The target was a CoA-binding domain-containing protein.

Target sequence: MSQPTVAIIGASADRQKYGNKSVRAHLKQGYKVFPVHPTETNIEGLTAYTSLAGIPDVHLNRISVYVPPHIGMGLLEEIQAKGADELWFNPGSESPELLQRASDLGLNIIQACSIVDIGESPSAHPD

Starting nanobody, numbered sequentially along its chain: QVQLQESGGGLVQAGGSLRLSCAASGNIRRTNDMGWYRQAPGKEREFVAAIFRGDKTYYADSVKGRFTISRDNAKNTVYLQMNSLKPEDTAVYYCASLWTEYWGQGTQVTVSS

Co-folded model of the target and the binder:
């Protein structure tokens, strides 16, 4: 069986941030995790990417977003081009305008905490 | 790699207008998505406005209808036209590239009542 894949946009080396907790939670649950950050090259021991286009996998199971809506708005076309089965906007990453734009692009939007979806808890991944 | 320089700040009476400029130099390919932020004394830096590739714009609710972000690609310069200024708009205004997170040094805007 193929390993599920996830890109975490707004992944962070700061273990206090939910973008870091999400990396650790998805790793624990057996995902192949692609952290995406504008400048970091390594997050939690994983190769980090500055863009979705740099990720070698052609298609992903999940893209999970942890950046503010005004940042996410600028990434939607890149998200569309990469393609994923699910696009997750975690709490604090969404706005009505952003969600409408993502819907207009035909993206499969899920507004929920992706850590909880895989049976993990942010509190189980301490700072 | 990218240098951002703000200008155009100053003192203005409430109800007045200012236009801020942000000139980019260096690797300008990393400045496709640009924005303005502001930080008032004792407060966290907050988002004000963004302009994306293709010149689509996005505004914070507190400035929508009063501020306009625009761009002159020939000059590699982003502008923030600020109309109907209020004392609450008093802050240091920073220009930034959004995803790539290059920051300018800031320009002071002071709105007197």
């Amino acid at each position: 069986m193929s390993q599920p894949t996830v890109a975490i946009i707004g992944a962070s080396a700061d273990r206090q941030k939910y973008g870091n907790k999400s990396v650790r939670a998805h790793l624990k649950q057996g995902y192949k995790v692609f952290p995406v950050h504008p400048t970091e090259t390594n997050i939690e021991g994983l190769t980090a990417y500055t863009s979705l286009a740099g990720i070698p996998d052609v298609h992903l199971n999940r893209i999970s977003v942890y950046v503010p809506p005004h940042i996410g708005m600028g990434l939607l076309e890149e998200i569309q081009a990469k393609g994923a089965d699910e696009l997750w906007f975690n709490p604090g990453s969404e706005s009505p305008e952003l969600l409408q734009r993502a819907s207009d692009l035909g993206l499969n939007i899920i507004q929920a905490c992706s850590i909880v979806d895989i049976g993990e808890s942010p509190s189980a991944h301490p700072d | 790699q990218v240098q951002l320089q703000e200008s155009g700040g100053g003192l203005v009476q409430a109800g007045g207008s200012l236009r801020l400029s942000c000139a980019a130099s260096g690797n300008i390919r990393r400045t496709n998505d640009m924005g303005w932020y502001r930080q008032a004394p004792g407060k966290e830096r907050e988002f004000v406005a963004a302009i994306f590739r293709g010149d689509k714009t996005y505004y914070a609710d507190s400035v929508k209808g009063r501020f306009t972000i625009s761009r002159d690609n020939a000059k590699n310069t982003v502008y923030l036209q600020m109309n109907s200024l209020k004392p609450e708009d008093t802050a240091v205004y920073y220009c930034a590239s959004l995803w790539t997170e290059y920051w300018g040094q800031g320009t002071q805007v002071t709105v007197s009542s």

Every effect described here rests on a model's assessment of a predicted interface, so structures and outcomes alike were computed rather than measured.

In the first trial, predicted affinity after p.Tyr58Asp, in the binder's CDR2, stood far below that of the starting design, which remained the incumbent. Tyr58 had rested against the target's His70, Met73 and Glu97 and hydrogen-bonded to its Ser95. With aspartate, the model could not place the binder reliably. Losing the ring and putting a negative charge near Glu97 probably both hurt.

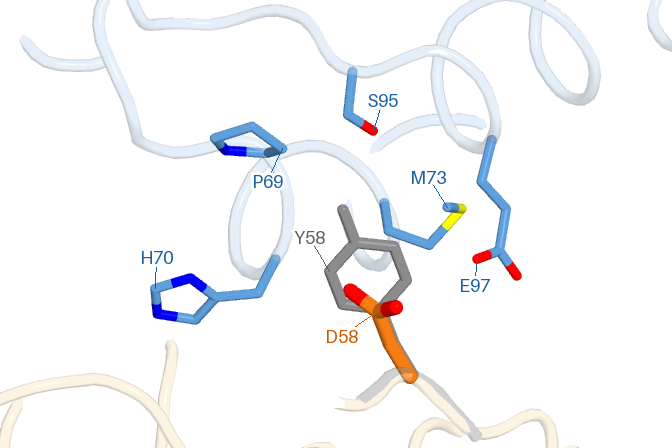
The p.Tyr58Asp variant laid onto the earlier pose near target His70, Met73, Ser95 and Glu97, with the old side chain gray, the new one orange and target residues blue. Throughout, dashed lines are the polar contacts of just the one model drawn; a bond that most other predictions lack is treated as absent in the text.

Introducing p.Asp33Glu in CDR1, p.Tyr58Pro in CDR2 and p.Leu98Ile in CDR3 sharply lowered predicted affinity. Asp33 had only grazed the target's Gly74, while Leu98 had leaned on its Ile71. No dependable complex emerged. Proline could supply neither Tyr58's ring nor its hydroxyl, although the trial did not separate the replacements.

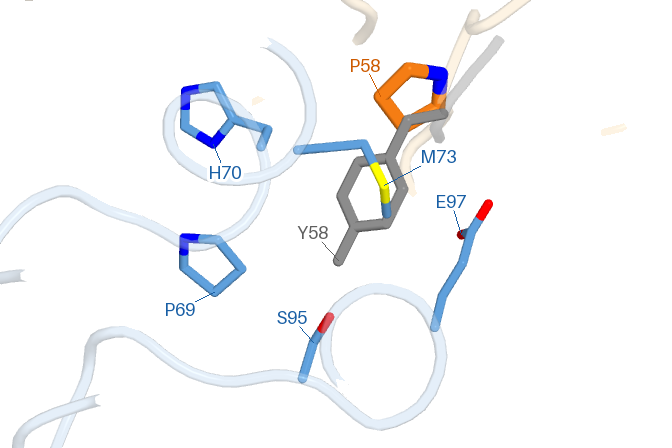
The p.Tyr58Pro replacement beside target His70, Met73, Ser95 and Glu97.

Next, p.Lys56Phe in the binder's CDR2 was expected to raise affinity, and this design became the incumbent. Lys56 had lain against the target's Arg101, bringing positive charges together. Phenylalanine kept that contact and also reached the target's Met73. The gain plausibly came from relieving repulsion and adding nonpolar packing.

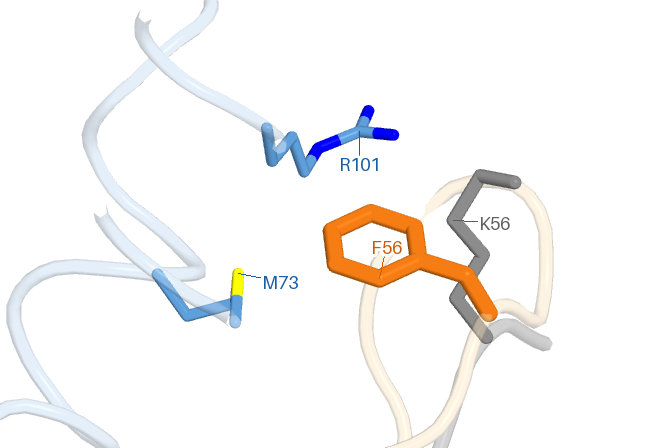
The p.Lys56Phe replacement with target Met73 and Arg101.

Predicted affinity after p.Leu98His and p.Trp99Pro, both in CDR3, stood far below the incumbent's. Trp99 had nestled among the target's Ile9, Val36, His37, Pro38, Ile71 and Leu75, hydrogen-bonding to the backbone of Thr50. The variant had no trustworthy pose. Proline could hardly fill that largely nonpolar pocket, and histidine brought polarity beside Ile71, so either may have contributed.

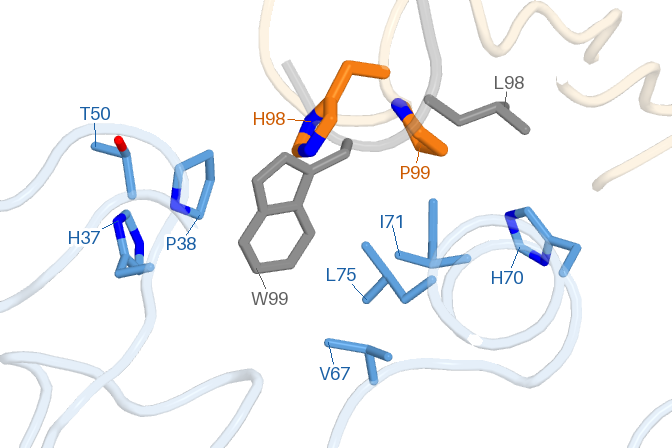
The p.Trp99Pro and p.Leu98His variant laid onto the earlier pose near target His37, Pro38, Thr50, Ile71 and Leu75.

Introducing p.Phe52Ile and p.Arg53Tyr into CDR2 greatly lowered predicted affinity. Phe52 had covered the target's Met73 and Gly74, whereas Arg53 had no consistent partner. The variant's placement was uncertain. Glycine leaves a helix surface exposed, which may suit a flat ring better than branched isoleucine, but an effect of Tyr53 could not be excluded.

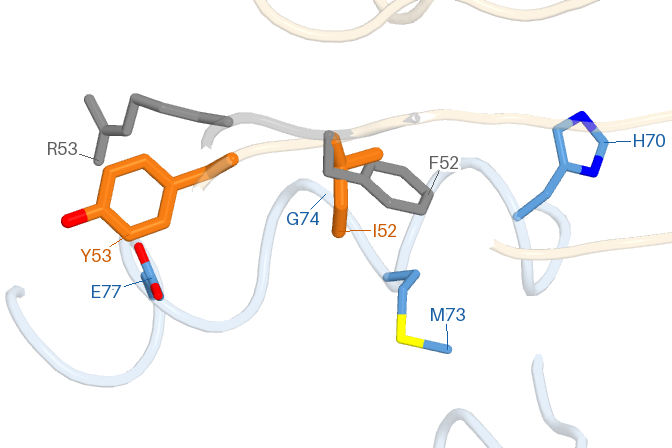
The p.Arg53Tyr and p.Phe52Ile variant laid onto the earlier pose near target His70, Met73, Gly74 and Glu77.

On its own, p.Leu98Ile in CDR3 was expected to leave affinity about intact, and it was not retained. Isoleucine preserved the contact with the target's Ile71 and added His70, to no clear benefit. This similarly sized hydrophobic residue was therefore unlikely to have caused the second trial's loss by itself.

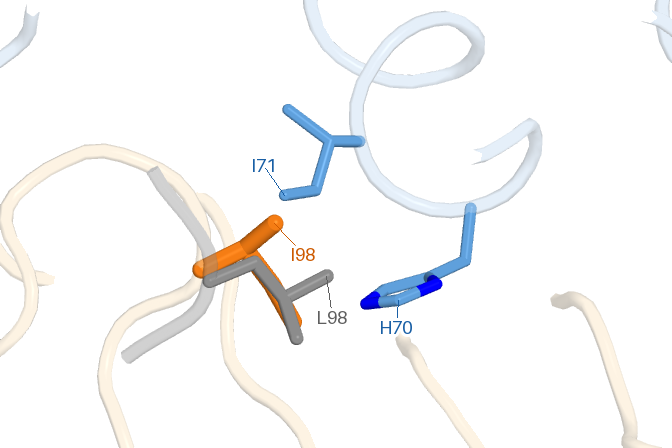
The p.Leu98Ile replacement against target His70 and Ile71.

Predicted affinity after p.Asp33Glu, p.Phe56Tyr and p.Tyr58Gly stood far below the incumbent's. The model found no convincing arrangement. Glycine removed the side chain that had spanned the target's His70, Met73, Ser95 and Glu97, but the longer acid near Gly74 and the new hydroxyl near Arg101 came with it, leaving the cause unresolved.

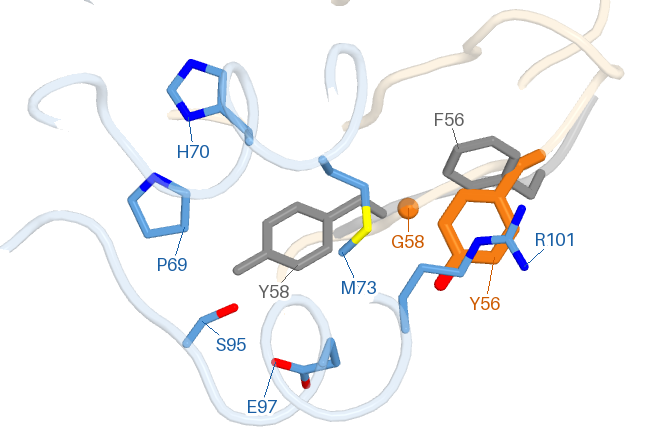
The p.Tyr58Gly and p.Phe56Tyr replacements near target His70, Met73, Ser95, Glu97 and Arg101.

Introducing p.Asp33Glu, p.Tyr58Lys and p.Leu98Asn also lowered predicted affinity steeply. Lysine might in principle have paired with the target's Glu97, yet no reliable complex formed in the model. The binder had exchanged a ring beside the target's Met73 and a leucine beside its Ile71 for polar groups, which perhaps cost too much hydrophobic contact.

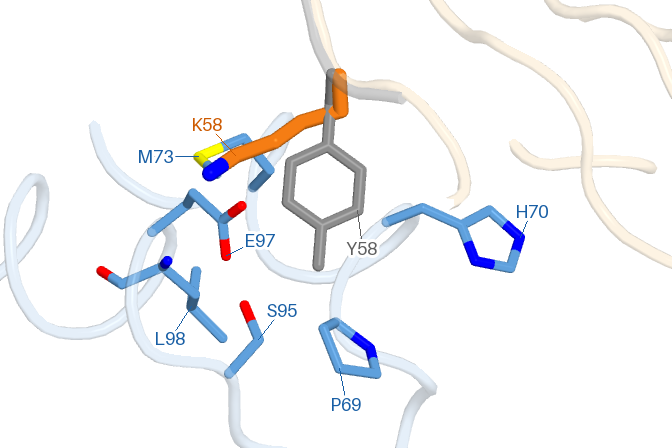
The p.Tyr58Lys variant laid onto the earlier pose near target His70, Met73, Ser95 and Glu97.

Together, p.Arg30Gly and p.Asp33Asn in CDR1 and p.Phe56Tyr in CDR2 were expected to raise affinity, and all passed into the new incumbent. Position 30 lost a glancing contact with the target's Pro38. Asn33 hydrogen-bonded to the backbone of Gly74; unlike a charged aspartate, its amide can donate to a carbonyl. Tyr56 kept the packing against the target's Met73 and Arg101 while adding hydrogen bonds to the Met73 backbone and to Arg101. These bonds offered a likely explanation, though no replacement could be credited alone.

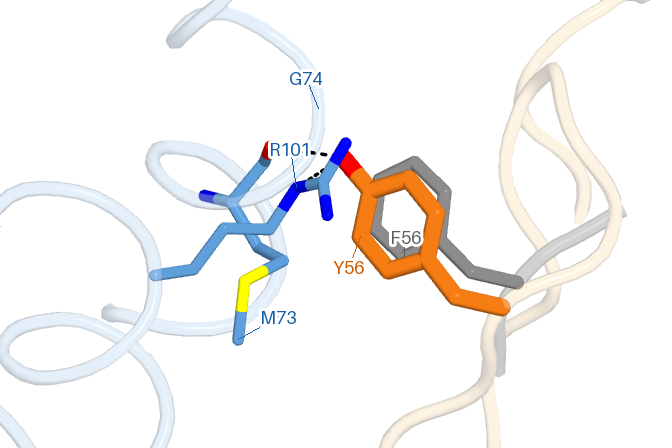
The p.Phe56Tyr replacement with target Met73, Gly74 and Arg101.

Predicted affinity after p.Tyr56Leu in CDR2 and p.Trp99Asp in CDR3 stood far below the new incumbent's. The binder could no longer be positioned with confidence. Leucine lacked the hydroxyl that had reached the target's Met73 backbone, and aspartate offered a small, charged group to the pocket lined by Ile71 and Leu75. Both seemed poor matches.

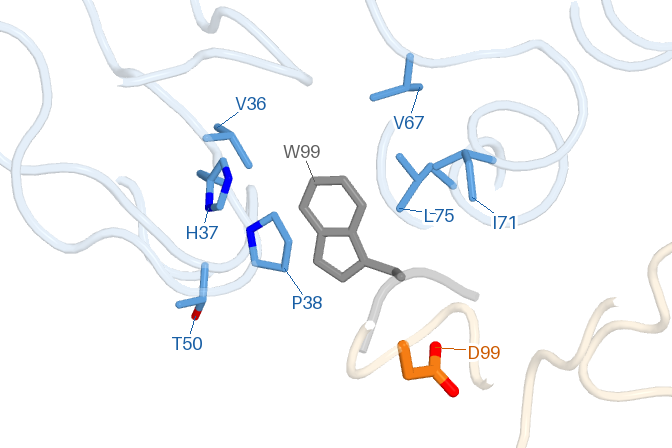
The p.Trp99Asp replacement near target Val36, His37, Pro38, Thr50, Ile71 and Leu75.

Introducing p.Gly30Arg in CDR1 and p.Phe52Tyr in CDR2 raised predicted affinity, and both were carried forward in the next incumbent. The restored Arg30, like the glycine, made no lasting contact. Tyr52 still lay over the target's Met73 and Gly74, and its contact with His70 changed from packing to a backbone hydrogen bond. That pointed to the hydroxyl as the likelier contributor, without isolating it.

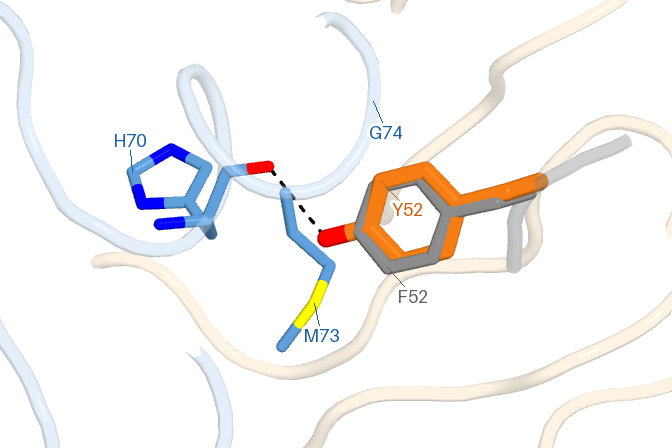
The p.Phe52Tyr replacement with target His70, Met73 and Gly74.

The combination of p.Asn33Asp, p.Tyr52Met and p.Arg53Tyr in the binder was expected to lower affinity severely. No credible pose remained. The replacements removed the groups bonded to the target's backbone at Gly74 and His70, along with the ring at position 52 and Arg53's faint contact with Glu77. Several losses may have compounded one another.

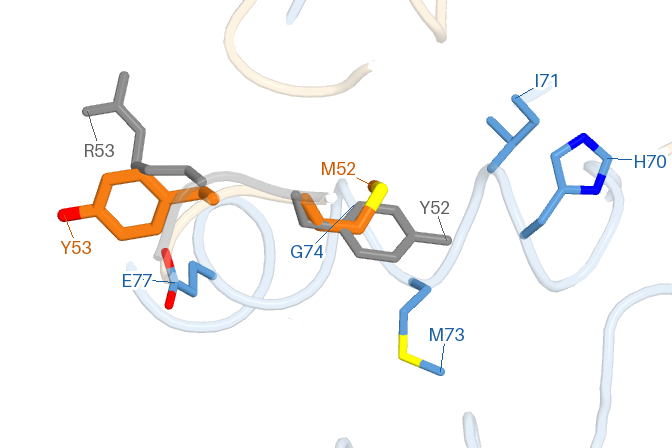
The p.Tyr52Met and p.Arg53Tyr variant laid onto the earlier pose near target His70, Met73, Gly74 and Glu77.

Predicted affinity after p.Leu98Tyr in CDR3 stood far below the incumbent's. Where leucine had sat firmly on the target's Ile71, tyrosine merely brushed Ile71 and Glu78. The neighboring binder residue, Trp99, also lost its bond to the target's Thr50 backbone. The larger side chain apparently fitted poorly and disturbed the loop.

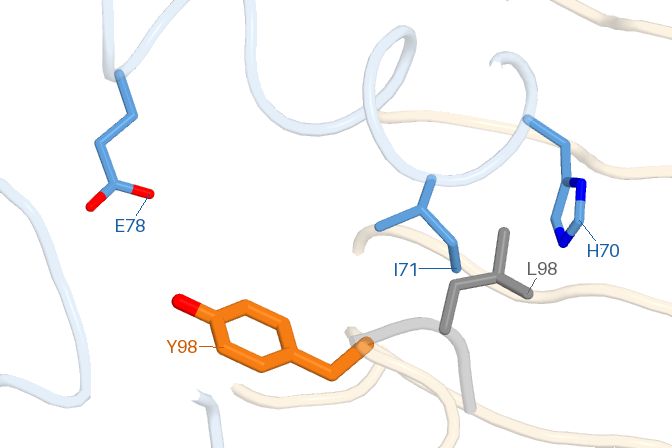
The p.Leu98Tyr replacement near target His70, Ile71 and Glu78.

Introducing p.Glu101Arg into the binder's CDR3 kept predicted affinity about the same, so the incumbent stayed. Glutamate had scarcely reached the target's Pro38, whereas arginine lay against it. Neither the closer contact nor the reversed charge mattered much, suggesting a tolerant position at the interface's edge.

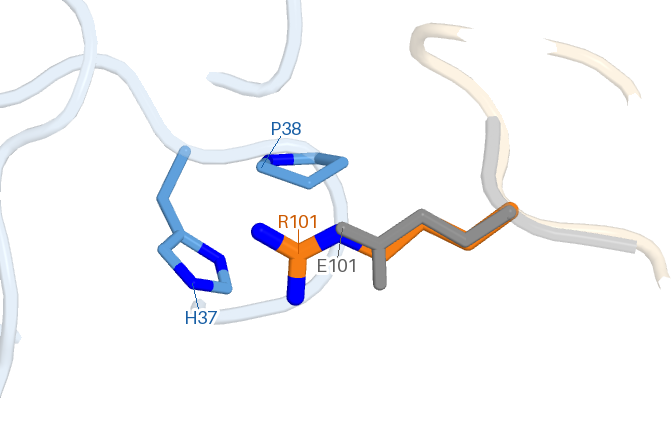
The p.Glu101Arg replacement beside target His37 and Pro38.

Made together, p.Asn33Tyr, p.Tyr52Phe and p.Tyr56Trp in the binder were expected to lower affinity greatly. The model settled on no reliable complex. The groups bonded to the target's backbone at Gly74, His70 and Met73 had all been exchanged. Since Phe52 had been compatible with earlier poses, added bulk at position 33 or 56 may also have interfered.

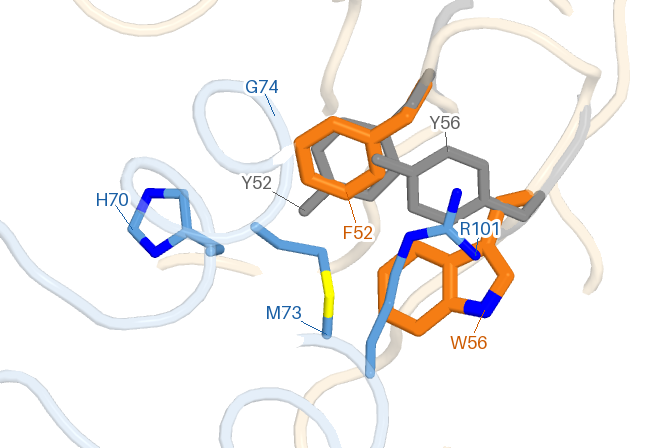
The p.Tyr56Trp and p.Tyr52Phe variant laid onto the earlier pose near target His70, Met73, Gly74 and Arg101.

Predicted affinity after p.Leu98Trp in CDR3 stood below the incumbent's. Tryptophan actually touched more of the target than leucine had, packing against Ile71, Gly74 and Leu75 and hydrogen-bonding to the Ile71 backbone. The binder's Glu101 also moved against Pro38. However, Trp99 traded the target's Val36 for Val67 and lost its Thr50 bond. As with tyrosine, bulk at position 98 seemed to unsettle its neighbor.

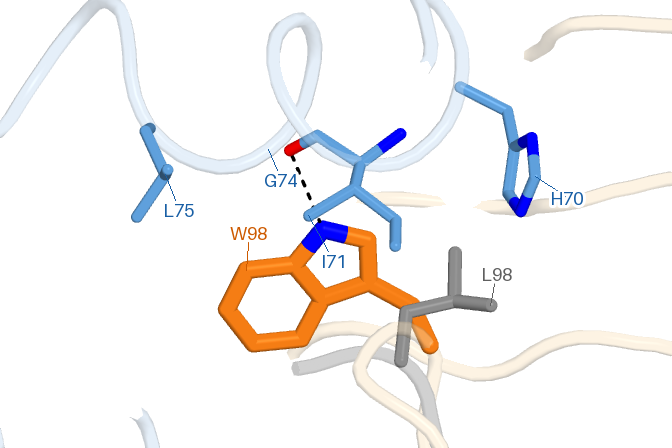
The p.Leu98Trp replacement with target His70, Ile71, Gly74 and Leu75.

Introducing p.Trp99Tyr into CDR3 lowered predicted affinity. Tyrosine retained the target's Pro38, Ile71 and Leu75 but gave up Ile9, Val36, His37 and the Thr50 backbone bond. This single replacement suggested that an aromatic ring alone was insufficient: the pocket suited tryptophan's larger indole and its hydrogen-bonding NH.

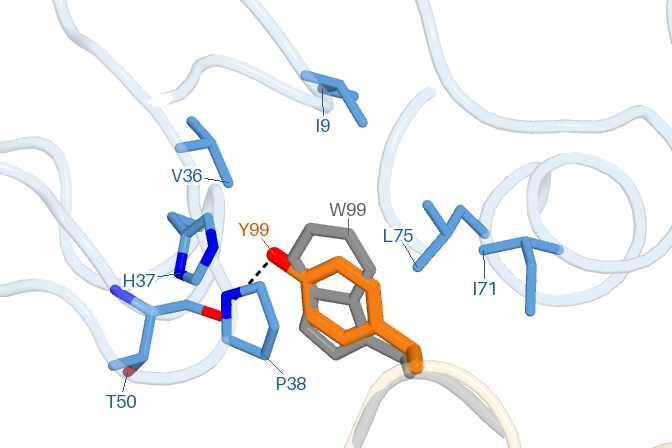
The p.Trp99Tyr replacement among target Ile9, Val36, His37, Pro38, Thr50, Ile71 and Leu75.

Next, p.Tyr52Arg in the binder's CDR2 was expected to lower affinity drastically. Tyrosine had covered the target's Met73 and Gly74 and bonded to the His70 backbone, but arginine yielded no dependable pose. Even with the target's Glu77 nearby, a flexible, charged chain apparently could not substitute for a ring on this surface.

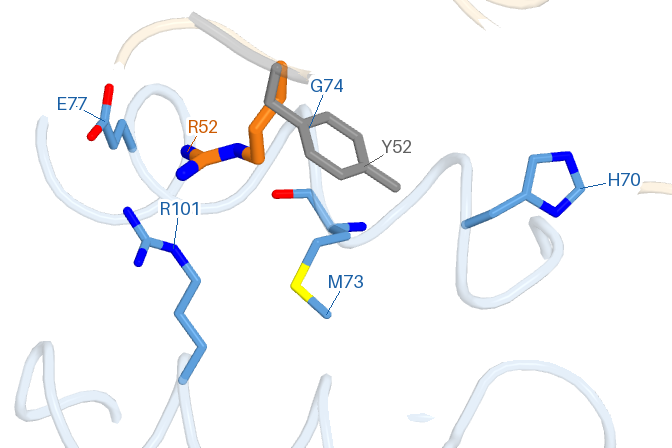
The p.Tyr52Arg variant laid onto the earlier pose near target His70, Met73, Gly74, Glu77 and Arg101.

Predicted affinity after p.Tyr56Arg, p.Tyr58Gly and p.Leu98Phe stood below the incumbent's. Arg56 kept the bond to the target's Met73 backbone and formed a salt bridge with Glu77, but lost the Met73 packing and put positive charge beside Arg101 again. Gly58 made no stable contact, Phe98 lay against His70 and Ile71, and Asn33 gained packing on Gly74. A pose thus survived without Tyr58, although the new contacts apparently failed to offset the losses.

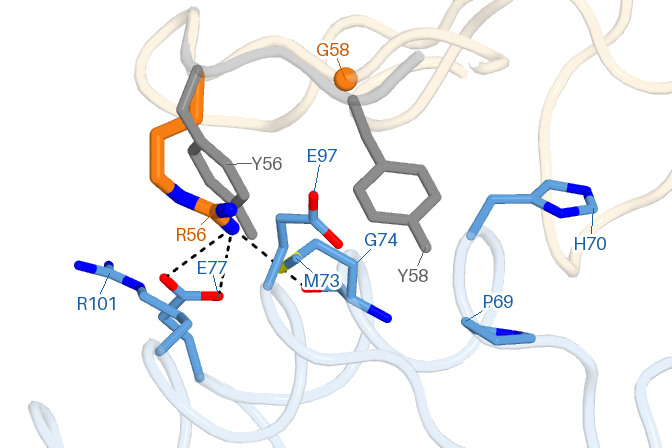
The p.Tyr56Arg and p.Tyr58Gly replacements near target His70, Met73, Glu77, Glu97 and Arg101.

The best design overall came from the eleventh trial and differed from the start by p.Asp33Asn, p.Phe52Tyr and p.Lys56Tyr. Its interface was modelled with confidence, and its predicted affinity was far higher than the starting nanobody's.

Final sequence: QVQLQESGGGLVQAGGSLRLSCAASGNIRRTNNMGWYRQAPGKEREFVAAIYRGDYTYYADSVKGRFTISRDNAKNTVYLQMNSLKPEDTAVYYCASLWTEYWGQGTQVTVSS

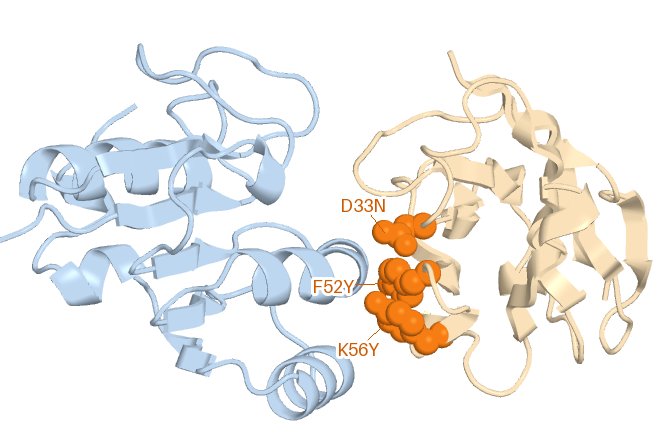
The whole final complex, with the target pale blue, the binder pale orange and the side chains that differ from the start as orange spheres.

For this target, the predictions favored aromatic side chains along the helical stretch from His70 to Gly74, combined with neutral hydrogen-bond donors to its backbone. In the binder, Tyr52 bonded to the target's His70, Asn33 to Gly74 and Tyr56 to Met73, while Tyr58 extended the contact to Ser95 and Glu97. Trp99 filled the pocket between the target's Pro38, Ile71 and Leu75 and bonded to Thr50, best accompanied by leucine or isoleucine at position 98. The binder's framework contributed too, with Tyr37 and Phe47 against the target's His70 and Lys64 in a salt bridge with Glu97, although these positions were never varied.

The predictions disfavored positive charge at binder position 56 beside the target's Arg101, loss of the rings at 52 or 58, a smaller residue at 99, and bulky aromatics at 98. Binder positions 30 and 101 appeared more forgiving. Extra contacts alone were no guarantee of gain, and the favored replacements added packing or hydrogen bonds while leaving Trp99 seated in its pocket.